# A helical minibinder against FliT

The helical surface of FliT, a flagellar protein from Halomonadaceae, posed a problem of mixed chemistry. Leucines and aromatic rings lie among acidic and basic side chains, so a partner can hardly cover the greasy parts without also taking water away from charges.

The target sequence was: MTEPRFEQGKGTNEDIISGYEALLERSTRMLAFACEEDWSRLLEEEAEYVIDVERLSRIEAEHTLDASFAQRKALLLERILEGDLEIRRRLSKRRDELGELLHASQRKRSVDSAYRGAAGPQVLGGPGRFKKGDA

The starting minibinder, 93 residues long, was: NKDSKEIRKLLVMTLVKDILLFFIQYGSPEDVEEFIEAGVFGEGEEDEEDLDEFIKKLEKQLEELKENKNDPEKLREILKKIKEILKEQAKKQ

Co-folded model of the target and the binder:
Amino acid sequence: MTEPRFEQGKGTNEDIISGYEALLERSTRMLAFACEEDWSRLLEEEAEYVIDVERLSRIEAEHTLDASFAQRKALLLERILEGDLEIRRRLSKRRDELGELLHASQRKRSVDSAYRGAAGPQVLGGPGRFKKGDA
Amino acid sequence: NKDSKEIRKLLVMTLVKDILLFFIQYGSPEDVEEFIEAGVFGEGEEDEEDLDEFIKKLEKQLEELKENKNDPEKLREILKKIKEILKEQAKKQ
């Protein structure tokens, strides 16, 4: 007999909610890693997170949560999604920062190597990469 | 640049996860299963411009999902668009 708790009705509701609570704990760590710019650890957590979400989804395909438990799930998911929005904002900011630094460096090097001081006027008004990152 | 590509991969993973969580919360069980079967992460062969475009497309669809969370027919339409986006990205591999 493998994991009989899923066969006991009310225990299954509690197991599903405990799963979402564990996801919130992981999401909290992931946000902390994003704040610390520890992208390697964030990447490790993302891979495990998706596996856990898929596992929970399969359990829920076989079991409908009672109304009170469904409300608890909704609150947990809202907190998780809110944290993920902040993680994405930080990632987008970092992407734009890296892109702007690379474009500025490449533009300066290209102008310098082609002509010392002989520039096409088009190098004025740099592209502003971070303005495009969220469109 | 390796760091720039890693950040883009993280954005893709987070967006895909958020879309999945959205369908878990507001979609049907069928929507969730359809997304899981279609959702395959890109394997990092794309250049940064292709990833940026992919990210923008996913971000747009996530915003449309949020605007239509109480409209099941619209969520299914958006899911179809997401599946097309994922399929097109897979062809670039």

All structures and binding effects described here were computed rather than measured. Each design was made from the best one so far, the working design, and compared with it. At the outset, the binder met FliT mainly through helix 1.

## The beginning of helix 1

As a result of I7L, predicted affinity decreased. The binder's Ile7 had rested against target Trp39, Leu91, Arg94 and Arg95. Leucine kept Trp39 and Arg94 and reached target Leu98, but left Leu91 and Arg95. Since the two side chains are isomers, the difference probably lay in where they branch. Ile7 stayed.

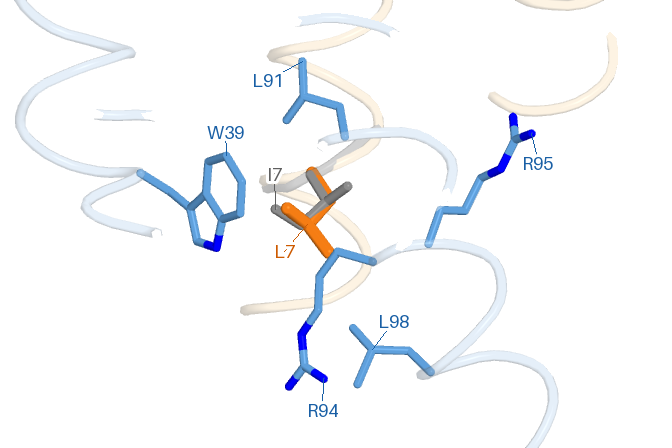
I7L is shown near target Trp39, Leu91, Arg94, Arg95 and Leu98, with the old side chain gray, the new one orange and target residues blue. Only one of the repeated predictions is pictured each time, with dashes for its possible hydrogen bonds; the description keeps to bonds found in a majority of the models.

Variant L10F/L11S/I24L behaved in the prediction as a severely compromised binder. Leu10 had nestled among target Trp39, Leu42, Leu43 and Leu91, of which phenylalanine kept only Leu42 and Leu91. Ser11 largely gave up leucine's contacts with target Arg88, Leu91 and Arg95, and the binder's polar bonds to target Glu46 broke. Farther along helix 1, Leu24 drew closer to target Tyr20, Val53, Ser57 and Lys73, apparently without compensating. None of the substitutions was kept.

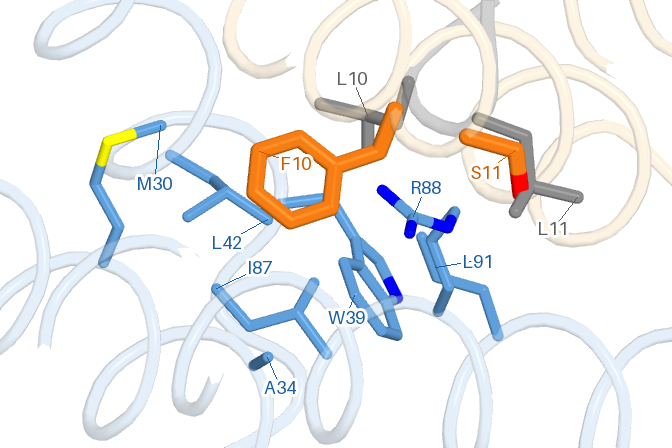
L10F and L11S are shown with target Trp39, Leu42, Arg88 and Leu91.

The computed affinity of the I7W/D18K/I55E variant came out far behind that of the working design. The complex could not be modelled reliably, so any explanation rests on the old contacts. Tryptophan may have crowded the space beside target Trp39, while Lys18 replaced a salt bridge to target Arg88 with a like charge. Ile55, in binder helix 3, had only grazed target Arg95. The starting sequence stood.

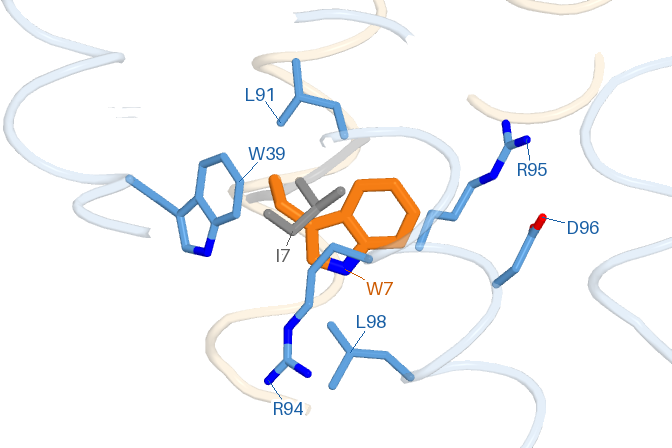
I7W, laid onto the earlier design's pose, is shown with target Trp39, Leu91, Arg94 and Arg95.

With R8Y, predicted affinity increased. Both arginine and tyrosine lay against target Arg95, and the binder's Glu6 now also met target Trp39. A neutral ring could plausibly keep the contact with Arg95 while removing repulsion between positive charges. This became the working design.

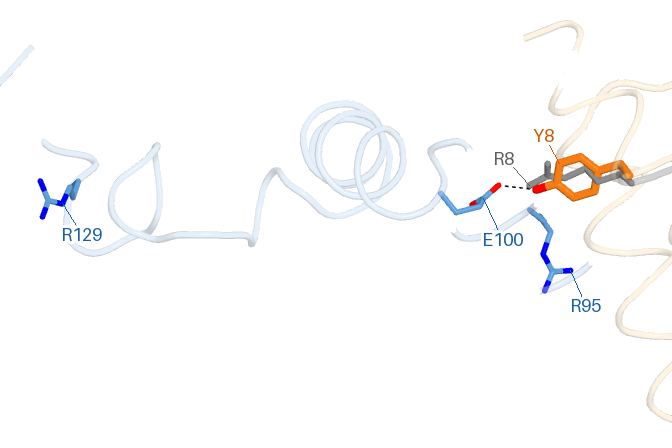
R8Y is shown with target Arg95, Glu100 and Arg129.

## Along the face of helix 1

Variant D18A/L21M/F22A was modelled as a much weaker binder. Asp18 had formed a salt bridge with target Arg88, despite lying near target Asp84, and alanine scarcely reached either. Met21 kept leucine's contacts with target Tyr49, Leu77 and Leu81 but lost Val53. Position 22 had no lasting target contact in either form, although its ring may have supported the binder's fold. The lost bridge was a likely contributor, and the design was discarded.

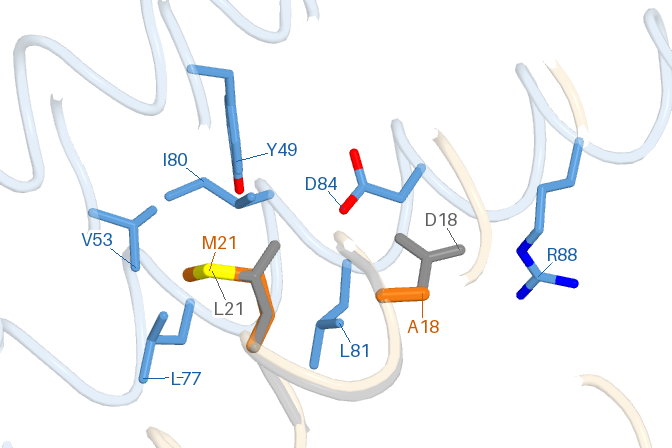
L21M and D18A are shown with target Tyr49, Val53, Leu77, Leu81, Asp84 and Arg88.

Set against the working design, L11Y/T14N/Q25F came out behind in predicted affinity. Tyr11 stayed on target Leu91 but exchanged Arg95 for Arg88. Asn14 preserved threonine's hydrogen bond to target Glu46 and added one to Arg88, while Phe25 lay on target Ala74 and Leu77 as glutamine had. Binder Glu6 left target Trp39. These contacts did not clearly explain the decline, and the substitutions were dropped.

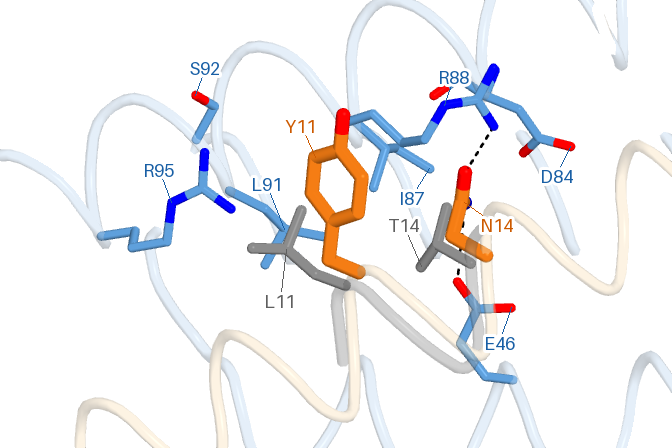
T14N and L11Y are shown with target Glu46, Asp84, Arg88, Leu91 and Arg95.

As a result of M13W, T14H and L62I, computed affinity fell. Trp13 abandoned methionine's contacts with target Leu43 and Glu46 for Val50. His14 kept the hydrogen bond to Glu46 and spread across target Asp84, Ile87, Arg88 and Leu91, while position 62 in helix 3 remained marginal. Meanwhile binder Asp18 lost its bridge to Arg88, and Ile7 lost Leu91. The bulkier residues may have made their contacts at their neighbours' expense. The working design was unchanged.

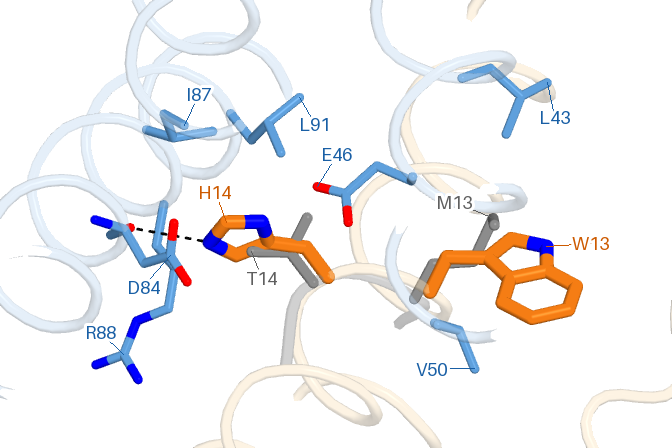
T14H and M13W are shown with target Leu43, Glu46, Val50, Asp84 and Arg88.

Variant D3E/K17F/Q25N behaved as a far poorer binder in the prediction. Lys17 had bridged target Glu46 and Asp84 while leaning on Tyr49. Phenylalanine kept only Tyr49, presumably leaving those acids without a countercharge, and binder Thr14 lost its hydrogen bond to Glu46. The shorter Asn25 no longer reached target Ala74. Glu3 gained a hydrogen bond to target Trp39 and a bridge to Arg94, but also approached target Glu37, a like charge. Nothing was carried forward.

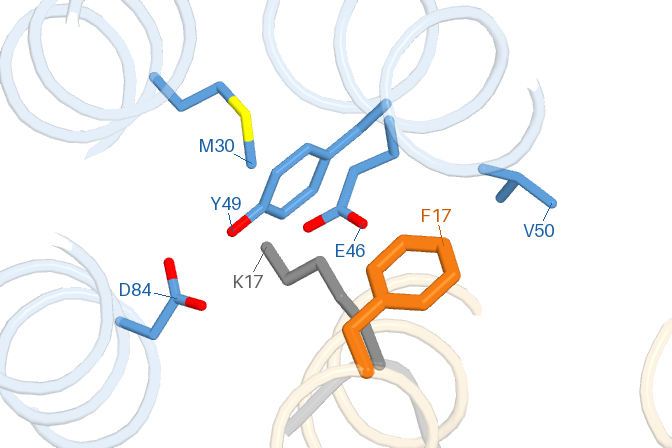
K17F is shown with target Glu46, Tyr49 and Asp84.

The predicted affinity of the L10H variant came out far behind. Histidine touched the same target residues as leucine, Trp39, Leu42, Leu43 and Leu91, and even hydrogen-bonded to the Trp39 backbone. Burying a polar ring in this oily pocket probably cost more than that bond returned. The disturbance also spread, with binder Met13 losing target Leu43 and Lys17 its bridge to target Glu46. Leu10 was retained.

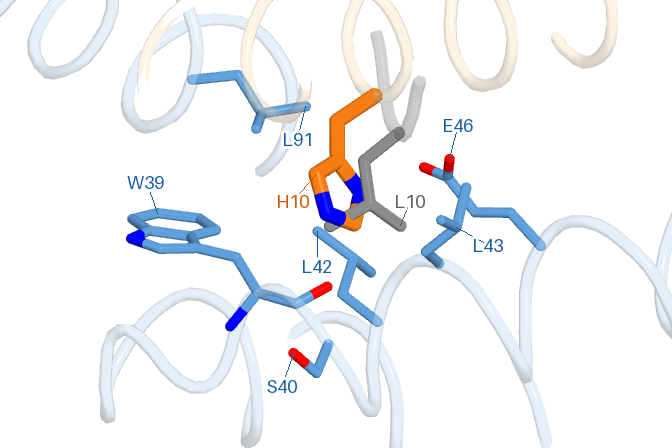
L10H is shown with target Trp39, Leu42, Leu43 and Leu91.

With T14I, L15S and L20Y, modelled affinity rose. Ile14 replaced threonine's hydrogen bond to target Glu46 with nonpolar contact and stayed against target Arg88, from which the smaller Ser15 mostly withdrew. The binder's new Tyr20 kept leucine's contact with target Val53 and extended to Glu54. Charged side chains have hydrocarbon stems, which may have suited isoleucine, but no substitution could be credited alone. All three entered the working design.

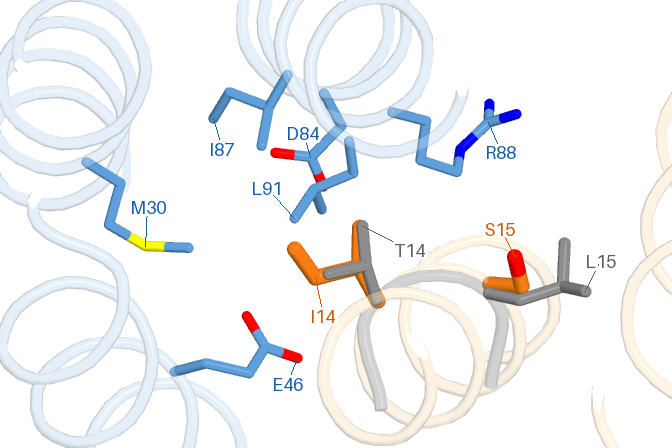
T14I and L15S are shown with target Glu46, Asp84, Ile87 and Arg88.

Variant K17I/D18E/Q25F was predicted to be a badly compromised binder. Ile17 touched target Tyr49 and Val50 but could not replace lysine's bridges to Glu46 and Asp84. Glu18 still paired with target Arg88, whereas Phe25 lost the hydrogen bond that glutamine now made to the backbone of target Ala74. The binder also shifted. As with K17F, removing the charge between the two acids was the likeliest cause, though neither design tested it alone. This one too was set aside.

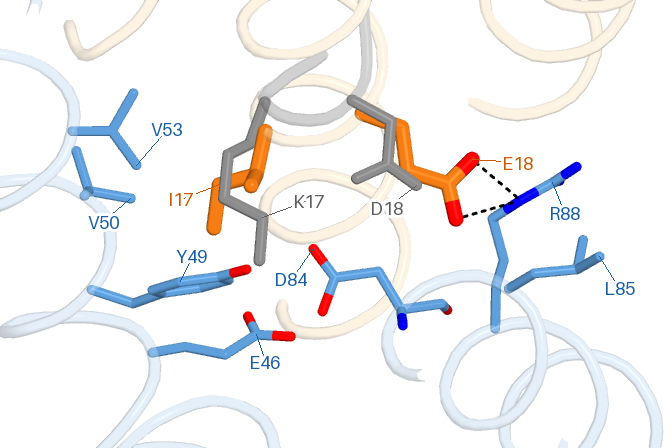
K17I and D18E are shown with target Glu46, Tyr49, Val50, Asp84 and Arg88.

## The far end of helix 1

Against the working design, L21E came out far behind in computed affinity. Leu21 had occupied a hydrophobic patch formed by target Val53, Leu77 and Leu81. Glutamate kept only Leu81 and, although it hydrogen-bonded to target Tyr49, brought negative charge close to target Asp84. Binder Ile14 also lost contact with target Glu46 and Arg88. Desolvation and repulsion probably acted together, and Leu21 stayed.

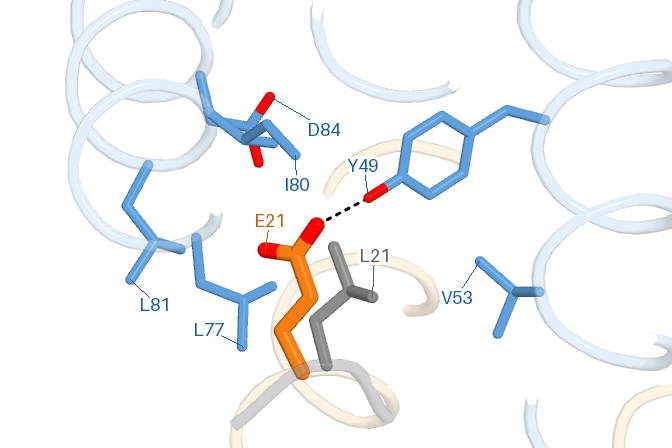
L21E is shown with target Tyr49, Val53, Leu77, Leu81 and Asp84.

As a result of Q25R, predicted affinity increased. Arginine gave up glutamine's hydrogen bond to the target backbone, but still lay along target Ala74 and Leu77 and formed a salt bridge with Glu78. A long stem with a positive tip seemed to suit a greasy patch bordered by an acid, a combination that neither phenylalanine nor asparagine had offered. Arg25 was carried forward.

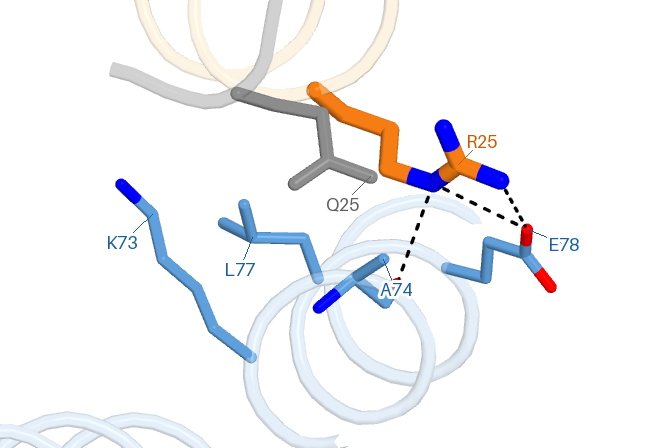
Q25R is shown with target Lys73, Ala74, Leu77 and Glu78.

## The periphery and the centre

Variant L51N was modelled as roughly equivalent in binding to the working design. Neither leucine nor asparagine at this helix 3 position made persistent contact with FliT, which probably explained the indifference, although the binder's placement shifted. Leu51 was kept.

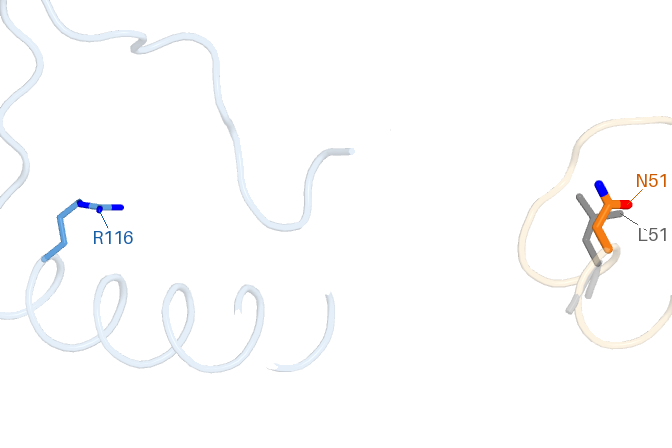
L51N is shown with target Arg116.

The expected affinity of the K5W variant came out about even. Position 5 belongs to helix 1, but neither side chain engaged the target consistently. The binder again moved, the large ring apparently found nothing useful to cover, and Lys5 remained.

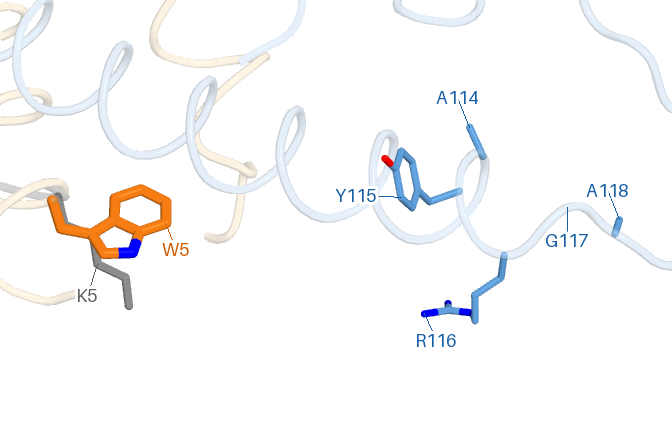
K5W is shown with target Ala114 through Ala118.

With E6M, Y8R and I36Q, predicted affinity rose. Glu6 had been hydrogen-bonded to target Ser40, whereas methionine lay against Trp39 and Leu43, extending the hydrophobic cluster. In helix 2, Gln36 hydrogen-bonded to target Ser57, where isoleucine had by then lacked a stable partner. The restored Arg8 brought back the like charge beside target Arg95, and the binder shifted. Since tyrosine had been favored there when tested alone, the other substitutions may have outweighed a cost at position 8. All three passed into the working design.

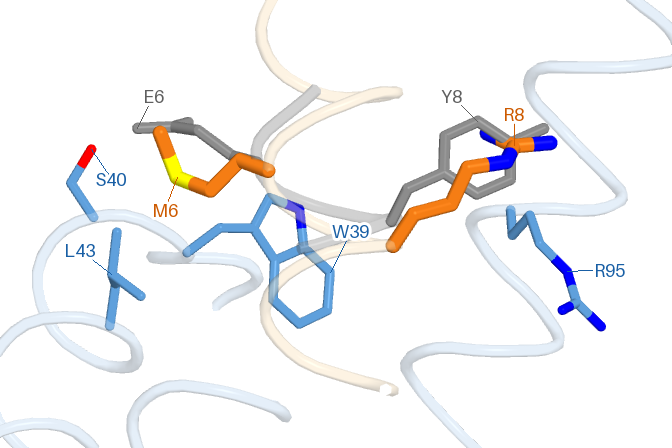
E6M and Y8R are shown with target Trp39, Ser40, Leu43 and Arg95.

Variant I14D/R25N/K92F behaved in the prediction as a much weaker binder. Asp14 gained a salt bridge to target Arg88, but placed a carboxylate beside target Glu46 and Asp84, where isoleucine had been a neutral neighbour. Asn25 lost target Ala74 and the bridge to Glu78. Position 92, in helix 4, had no regular target contact before or after. Repulsion at the centre and the lost bridge at the end could both have contributed, and the design was not kept.

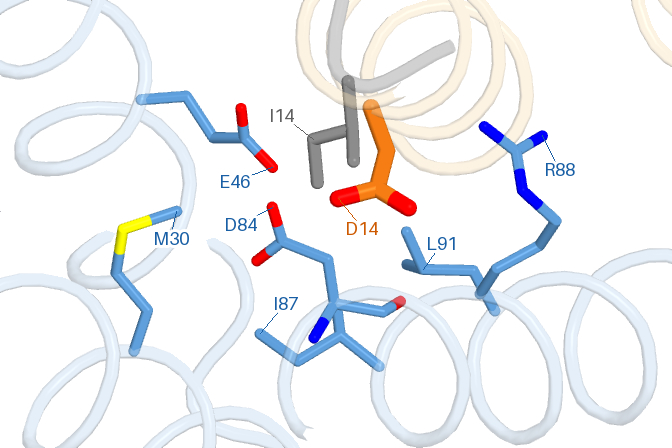
I14D is shown with target Glu46, Asp84, Arg88 and Leu91.

## The whole interface

The best design carried E6M, T14I, L15S, L20Y, Q25R and I36Q, with position 8 back at its original arginine. It was predicted to bind far better than the start, and its interface was modelled with confidence.

Its sequence was: NKDSKMIRKLLVMISVKDIYLFFIRYGSPEDVEEFQEAGVFGEGEEDEEDLDEFIKKLEKQLEELKENKNDPEKLREILKKIKEILKEQAKKQ

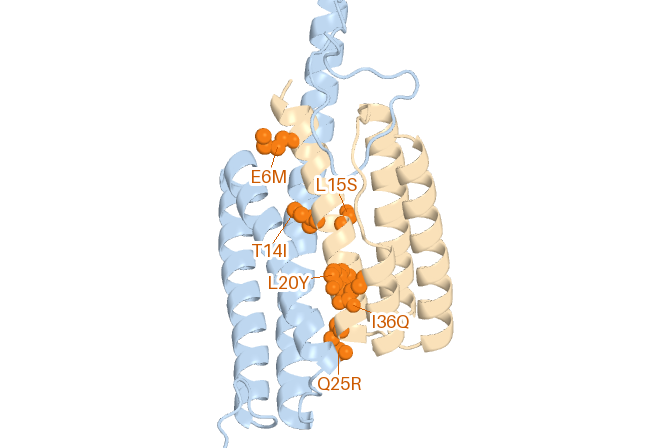
The final complex is shown with the target pale blue, the binder pale orange and side chains that differ from the start as orange spheres.

The predictions favored a helix whose chemistry changed in step with the FliT surface. Near its beginning, nonpolar Met6, Ile7, Leu10 and Leu11 covered the region around target Trp39, Leu43 and Leu91, with shape mattering at position 7. In the middle, Lys17 paired with target Glu46 and Asp84, Asp18 paired with target Arg88, and neutral Ile14 lay among those charges. Farther on, Leu21 covered target Val53 and Leu77, and Arg25 reached target Glu78. The binder's Tyr20 and Gln36 both hydrogen-bonded to target Ser57, though neither was tested alone.

The predictions disfavored polar replacements for the leucines at positions 10 and 21. They also went against designs that removed the positive charge at 17, removed the acid at 18 or introduced an acid at 14, always alongside other substitutions. Changes at the outlying positions 5 and 51 made little difference. New hydrogen bonds appeared in several weaker designs, so added contacts seemed to help predicted binding only when the hydrophobic patches and central salt bridges were preserved.